# Nanobody designs against a Rhodococcus MarR-type protein

The target was an HTH marR-type domain-containing protein from an unclassified Rhodococcus.

Target sequence: MTQYTVLLTLSDVPDMSGAQLARSCGVTQQSMAGVLNGLHRKRLIARQQSDTHGRVVLSNITSEGSLVLGRALIDVERVERTLAGSFTPEEHAAFCDFLVRTSAVFTGDALD

Starting nanobody, numbered sequentially along the chain: QVQLVESGGGLVQAGDSLRLSCAASGRTFSVHVMGWFRQALGKEREFVAVIGYSGETTYYTDSVKGRFTISRDNAKNTVYLQMNSLKPEDTAVYYCARRHVFAPLGGFGPENYHYWGQGTQVTVSS

In silico complex, binder last:
């Protein structure tokens, strides 16, 4: 589970709780909490309390998060051209996640 | 939450050009793949063109290659379809669509797109 996958999810759906994100990404709430803390520390997401559930914290991607995600997506786009629909959506997501994580080794580390 | 609004359709003659625009709401436009689809009367919705995040990667259905150009302006949250050398068979309702974030760019079917505009009619008379 990577910061890339969380940012991509939040770019699609705003105002997600840690529980919603954990379910969406198929991980434990504890694992998701760690990823969200890292993203928040980097200012790539913002947090706010829910108006209807006083202890629930909702996450949203920031403008900085969108820019960082956009740079990662340039590399994903290049791979997608090569693969041209050869993978299932699950396979594609896993491959793009691996690509972004390995790419961060070479380009300086905005995402883990 | 995401709204896509197409504009620029109309009635034109064969050989004419039109430029369609699609205005997208929201602050994450630049990180989404955008596409154009069309649906002629009595037919299924079909893929026309898709553009990647930066605007550098595009794909087109064979029947429009060389005539249509998809482009985007991330600062204005807008995607465009420039349609040149229009033919009567291009007559359709044209839809702007935003890809599911985990769908592959090369997945051209409408099942890979989550958000759709209301459409704009393009009619090409002979």

All structures and effects on binding here are a model's predictions, plausible perhaps, but never measured.

1. R98K, in CDR3, was predicted to bind worse than the starting design. The binder's Arg98 had formed a salt bridge with the target's Asp12, and with lysine the model could not place the nanobody reliably. Since the charge was preserved, arginine's reach or its broad hydrogen-bonding tip probably mattered too.

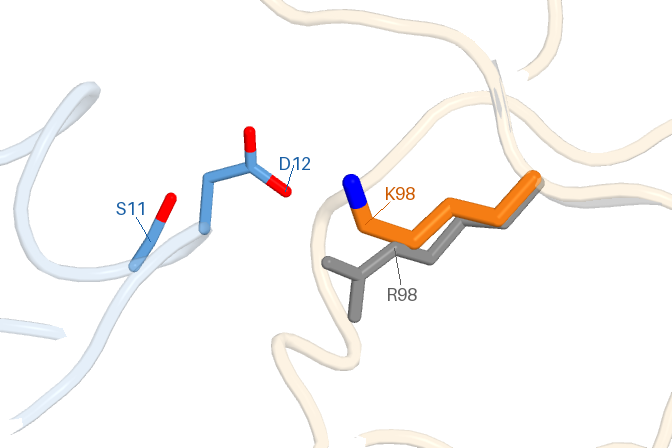
R98K on the earlier pose near the target's Ser11 and Asp12, with the old side chain gray, the new one orange and target residues blue. These views use one predicted model apiece and draw its polar contacts as dashes; some don't hold up in repeat predictions, and the text doesn't count them.

2. V31I, in CDR1, also gave a design predicted to bind worse. Val31 had rested against the target's Ser66, Leu69 and Leu73, but the isoleucine version had no dependable docking position. Isoleucine is similarly hydrophobic and just one carbon larger, which suggested little spare room on this helix face.

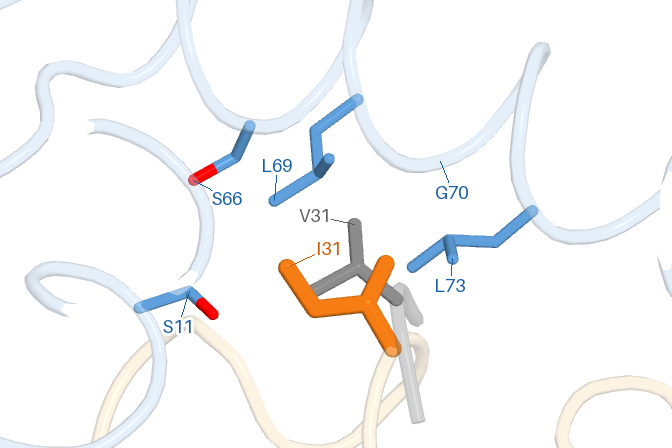
V31I with the target's Ser66, Leu69, Gly70 and Leu73.

3. The triple replacement T28L/T57Y/V101W was predicted to bind far worse, and its placement was uncertain. Thr28 in CDR1 had hydrogen-bonded to the backbone of the target's Ser11, Thr57 in CDR2 to its Glu77 and Arg81, and Val101 in CDR3 had lain against its Leu8 and Asp12. Lost hydrogen bonds or added bulk could have been responsible, but the three effects could not be separated.

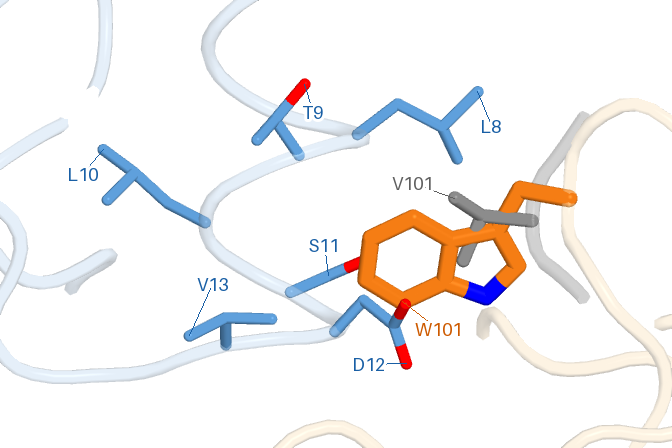
V101W on the earlier pose, beside target residues Leu8 through Val13.

4. With V31Y, the nanobody was predicted to bind far worse. No trustworthy arrangement replaced valine's fit against the target's Ser66, Leu69 and Leu73. The aromatic ring cost more than isoleucine had, as one would expect of a site with room for only a small side chain.

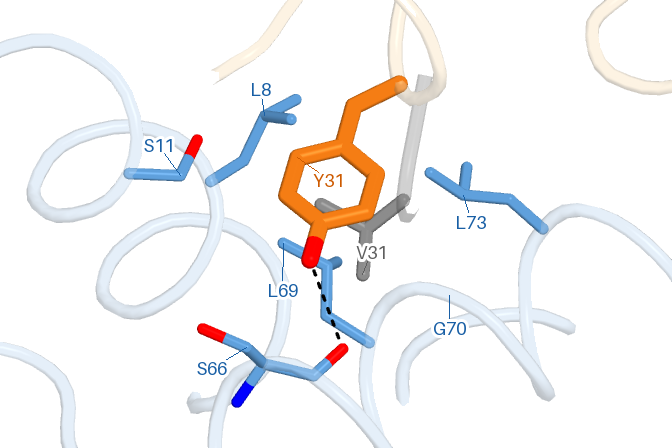
V31Y among the target's Ser11, Ser66, Leu69 and Leu73.

5. R98E was predicted to bind far worse, with no well-defined complex. It put a carboxylate where arginine had paired with the target's Asp12, presumably turning attraction into repulsion.

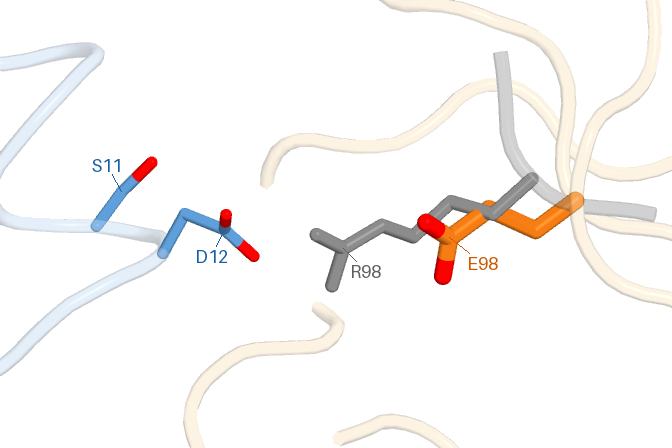
R98E beside the target's Ser11 and Asp12.

6. G107Y, in CDR3, was predicted to bind about as well as the starting design and was not kept. The glycine had made no lasting contact, and tyrosine only grazed the target's Phe87. There seemed to be space for a ring here, but little for it to grip.

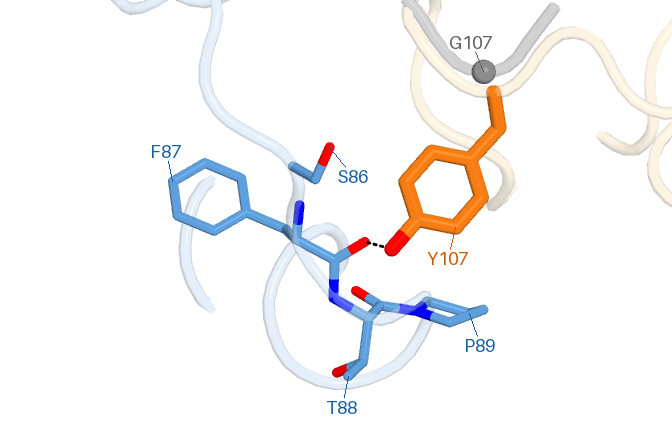
G107Y near the target's Ser86, Phe87, Thr88 and Pro89.

7. The CDR3 replacement P104L was predicted to bind far worse, leaving the docking unresolved. Pro104 had no consistent contact with the target, so the contacts offered no explanation. Leucine may have been too bulky or may have disturbed the loop.

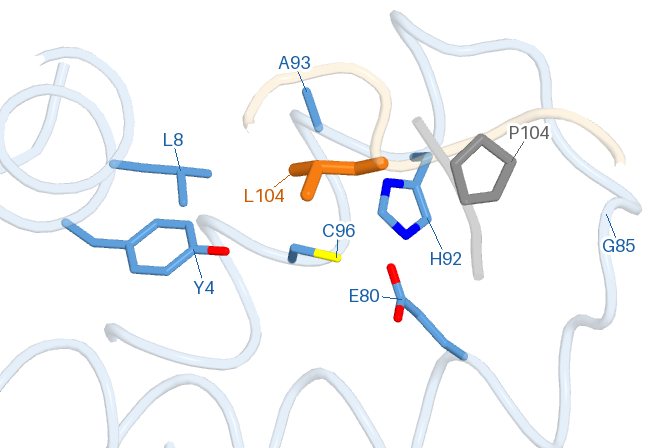
P104L on the earlier pose, near the target's Tyr4, Leu8, Glu80 and His92.

8. L105R, also in CDR3, was predicted to bind far better and became the best design so far. Leucine had leaned against the target's Glu80 without answering its charge, whereas arginine formed a salt bridge with it and also lay against the target's His92. Elsewhere, the binder's Arg27 gained contact with the target's Thr62 and a backbone hydrogen bond with its Ser66, while the target's Glu77 gained a hydrogen bond from the binder's Ser54 and lost one from Thr57. The new charge pair was the likeliest source of the gain.

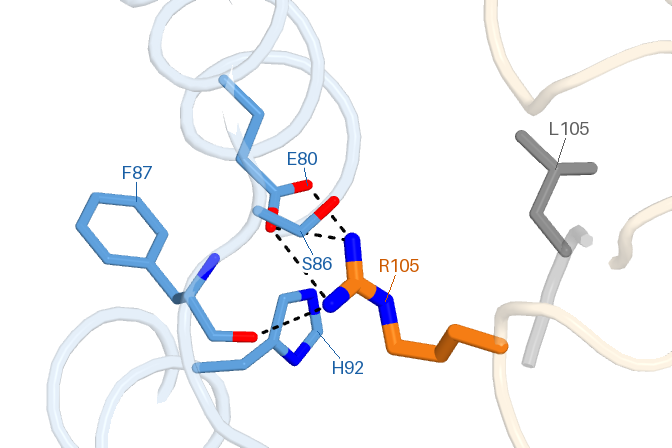
L105R with the target's Glu80, Phe87 and His92, the old binder laid onto the new pose.

9. R105K was predicted to bind worse than the best design so far, so arginine stayed. Lysine kept the salt bridge to the target's Glu80 but lost the contact with His92. The binder's Arg27 also gave up its new contacts, and Tyr53 lost its backbone hydrogen bond with the target's Glu77. Arginine's flat guanidinium group apparently supplied useful packing as well as charge.

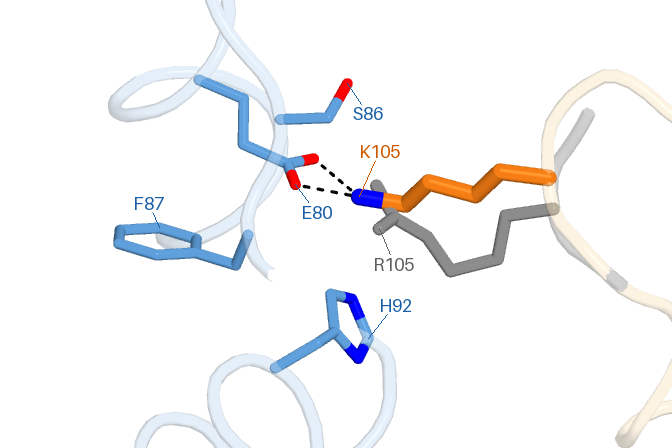
R105K with the target's Glu80, Phe87 and His92.

10. Y53W/F102R/P104S was predicted to bind better, and all three replacements were carried forward. In CDR2, Tyr53 had touched the target's Leu73, and the larger tryptophan covered both Leu73 and Glu77 while keeping the backbone hydrogen bond to Glu77. In CDR3, Arg102 traded phenylalanine's packing against the target's Thr5 and Leu8 for a hydrogen bond to its Thr9. Ser104, like proline, made no persistent contact, so proline itself was evidently dispensable in this combination.

Beyond the replaced positions, the binder's Glu56 gained contact with the target's Arg78 and a backbone hydrogen bond with its Arg81. At the target's Ser66, the binder's Val31 regained contact and Arg27 lost its backbone hydrogen bond. No single replacement could be given the credit.

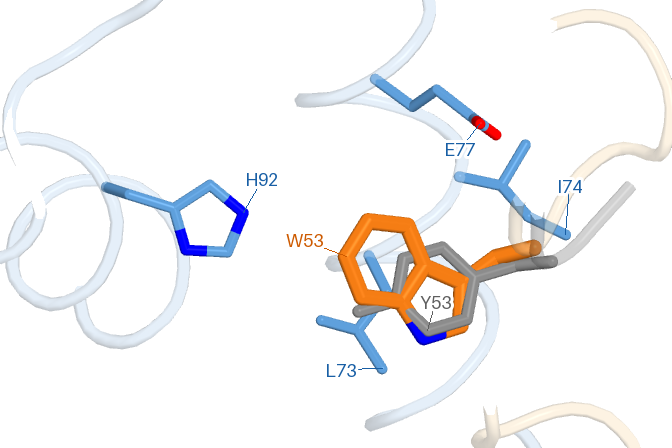
Y53W with the target's Leu73, Ile74, Glu77 and His92.

11. Adding G52H in CDR2 gave a design predicted to bind better, which became the best design so far. Histidine only brushed the target's Glu77, much as glycine had, but the binder's Thr57 gained a backbone hydrogen bond with that glutamate. The benefit may have been indirect, with histidine steadying the loop.

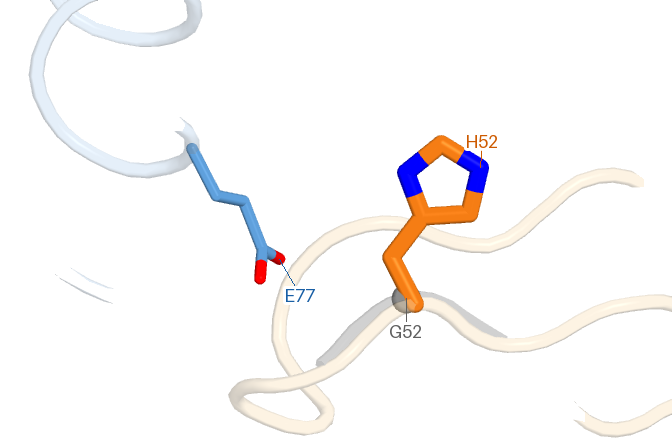
G52H beside the target's Glu77.

12. T28I/H52I/T57L was predicted to bind far worse, and the model found no convincing placement. Hydrophobic side chains took over from Thr28, which had hydrogen-bonded to the target's Ser11, and from His52 and Thr57 near its Glu77 and Arg81. They were plausibly a poor match for these polar partners, though none was tested alone.

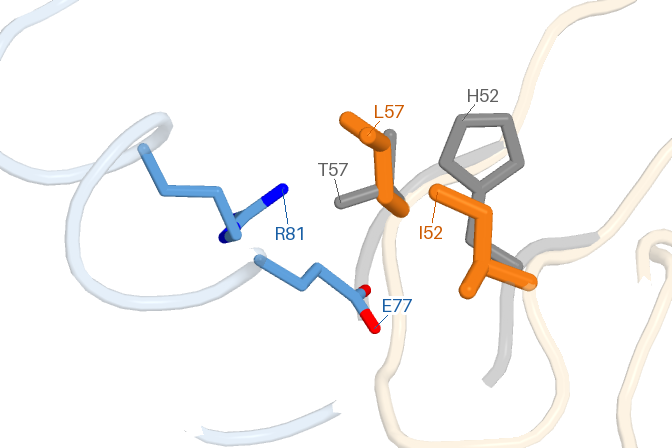
T57L and H52I on the earlier pose, with the target's Glu77 and Arg81.

13. The replacement R98L was predicted to bind far worse, with an uncertain binding position. Leucine could not reproduce the salt bridge to the target's Asp12. Across the side chains tried here, arginine ranked first, lysine lower, and the neutral and acidic ones far lower, consistent with a need for both positive charge and arginine's shape.

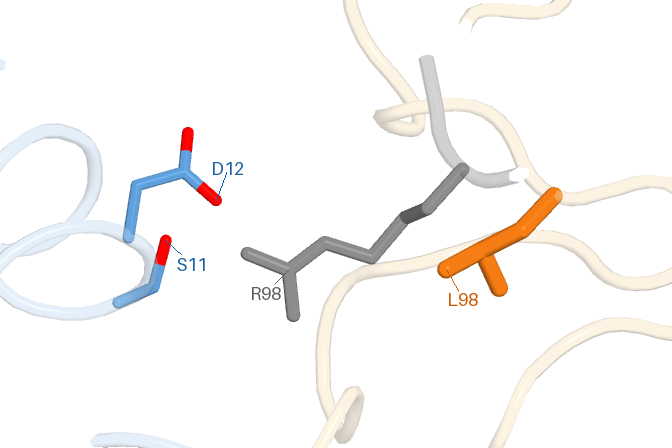
R98L beside the target's Ser11 and Asp12.

14. R27K/T28L/T57A was likewise predicted to bind far worse and could not be docked with confidence. Arg27 in CDR1 had hydrogen-bonded to the backbone of the target's Ile61, and both threonines lost the hydroxyls suited to bonding with its Ser11, Glu77 and Arg81. Every design that replaced these threonines fared badly, but they always changed together and alongside a third residue.

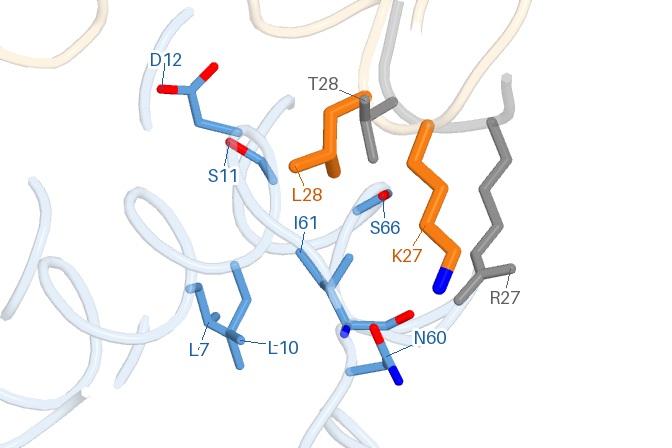
T28L and R27K on the earlier pose, near the target's Ser11, Asp12, Ile61 and Ser66.

15. With W53G/E56R/Y115T, the design was predicted to bind far worse and had no reliable pose. Glycine removed the ring that had covered the target's Leu73 and Glu77. Glu56 had formed salt bridges with the target's Arg78 and Arg81, which an arginine would probably repel. Tyr115 in CDR3 had only skimmed the target's Asp12, so the two CDR2 replacements were the more natural suspects, though neither was isolated.

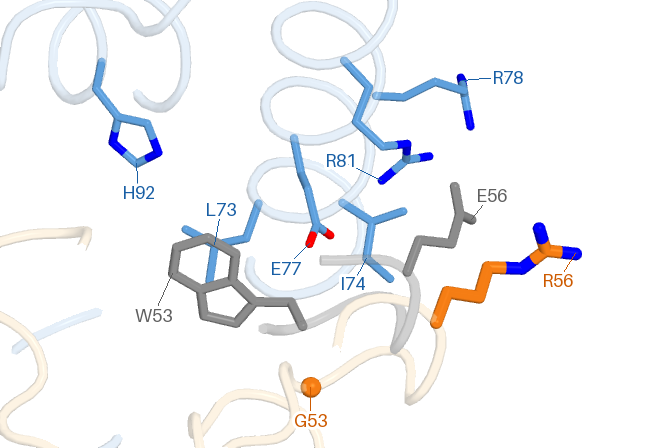
E56R and W53G with the target's Leu73, Glu77, Arg78 and Arg81.

16. H100N, in CDR3, was predicted to bind far worse, with the complex poorly determined. His100 had made no regular contact with the target, so no lost interaction accounted for this. It may have supported the loop that presented Arg98, Val101 and Arg102.

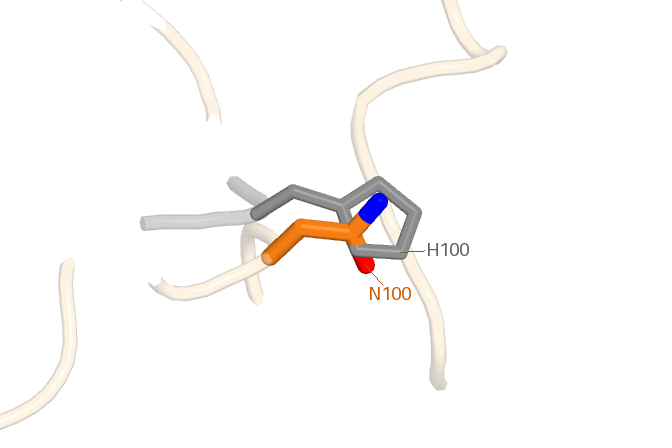
H100N, with no target residue close enough to be drawn.

17. N112D, in CDR3, left predicted binding essentially unchanged and was not kept. Neither asparagine nor aspartate engaged the target, and the loss of packing between the binder's Glu56 and the target's Arg78 had no evident cost.

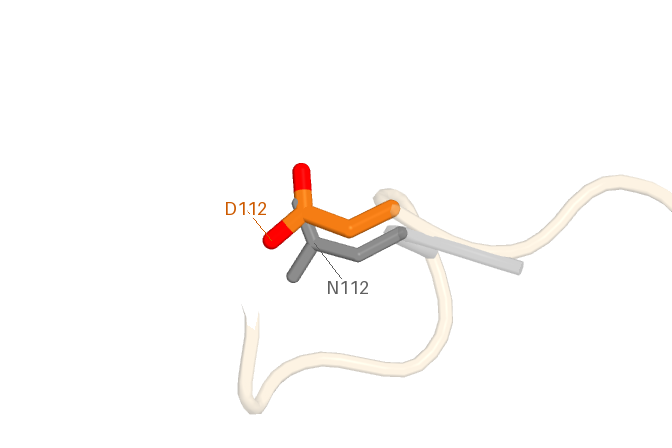
N112D, with no target residue near enough to be shown.

The best design overall was design 11, carrying G52H/Y53W/F102R/P104S/L105R. It had a confidently modelled interface and was predicted to bind far better than the starting nanobody.

Final sequence: QVQLVESGGGLVQAGDSLRLSCAASGRTFSVHVMGWFRQALGKEREFVAVIHWSGETTYYTDSVKGRFTISRDNAKNTVYLQMNSLKPEDTAVYYCARRHVRASRGGFGPENYHYWGQGTQVTVSS

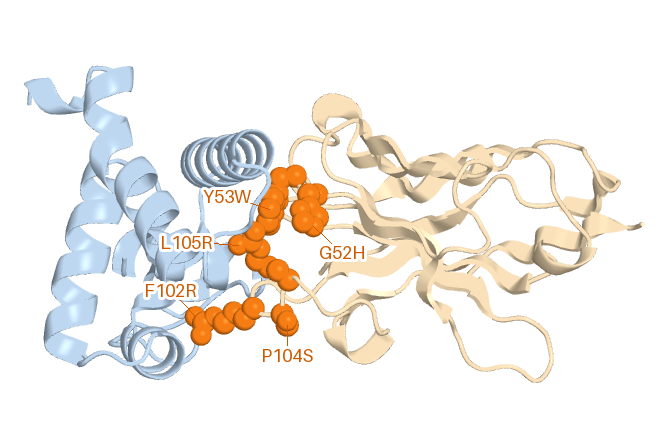
The final complex, with the target pale blue, the binder pale orange and the side chains that differ from the start as orange spheres.

For this target, the predictions favored arginine at binder positions 98 and 105, paired with the target's Asp12 and Glu80, and lysine fell short at both. They also favored a small hydrophobic residue, valine, at binder position 31, against the target's Ser66 and Leu69. Histidine was preferred to glycine at binder position 52 and to asparagine at 100, despite little or no direct contact.

The rest of the modelled interface was supported less directly, by grouped replacements or contacts alone. In CDR1, Arg27 hydrogen-bonded to the backbone of the target's Ile61, and Thr28 and His32 to that of its Ser11. In CDR2, a large aromatic at 53 covered the target's Leu73 and Glu77, the small polar Ser54 and Thr57 bonded to Glu77, and the acidic Glu56 paired with the target's Arg78 and Arg81. In CDR3, the compact Val101 sat against the target's Leu8 and Asp12, while Arg102 bonded to its Thr9 and Ser24.

The predictions argued against extra bulk at binder position 31, leucine at 104, and a neutral or acidic residue at 98. More tentatively, they discouraged replacing the threonines at 28 and 57, or stripping the ring at 53 while reversing the charge at 56.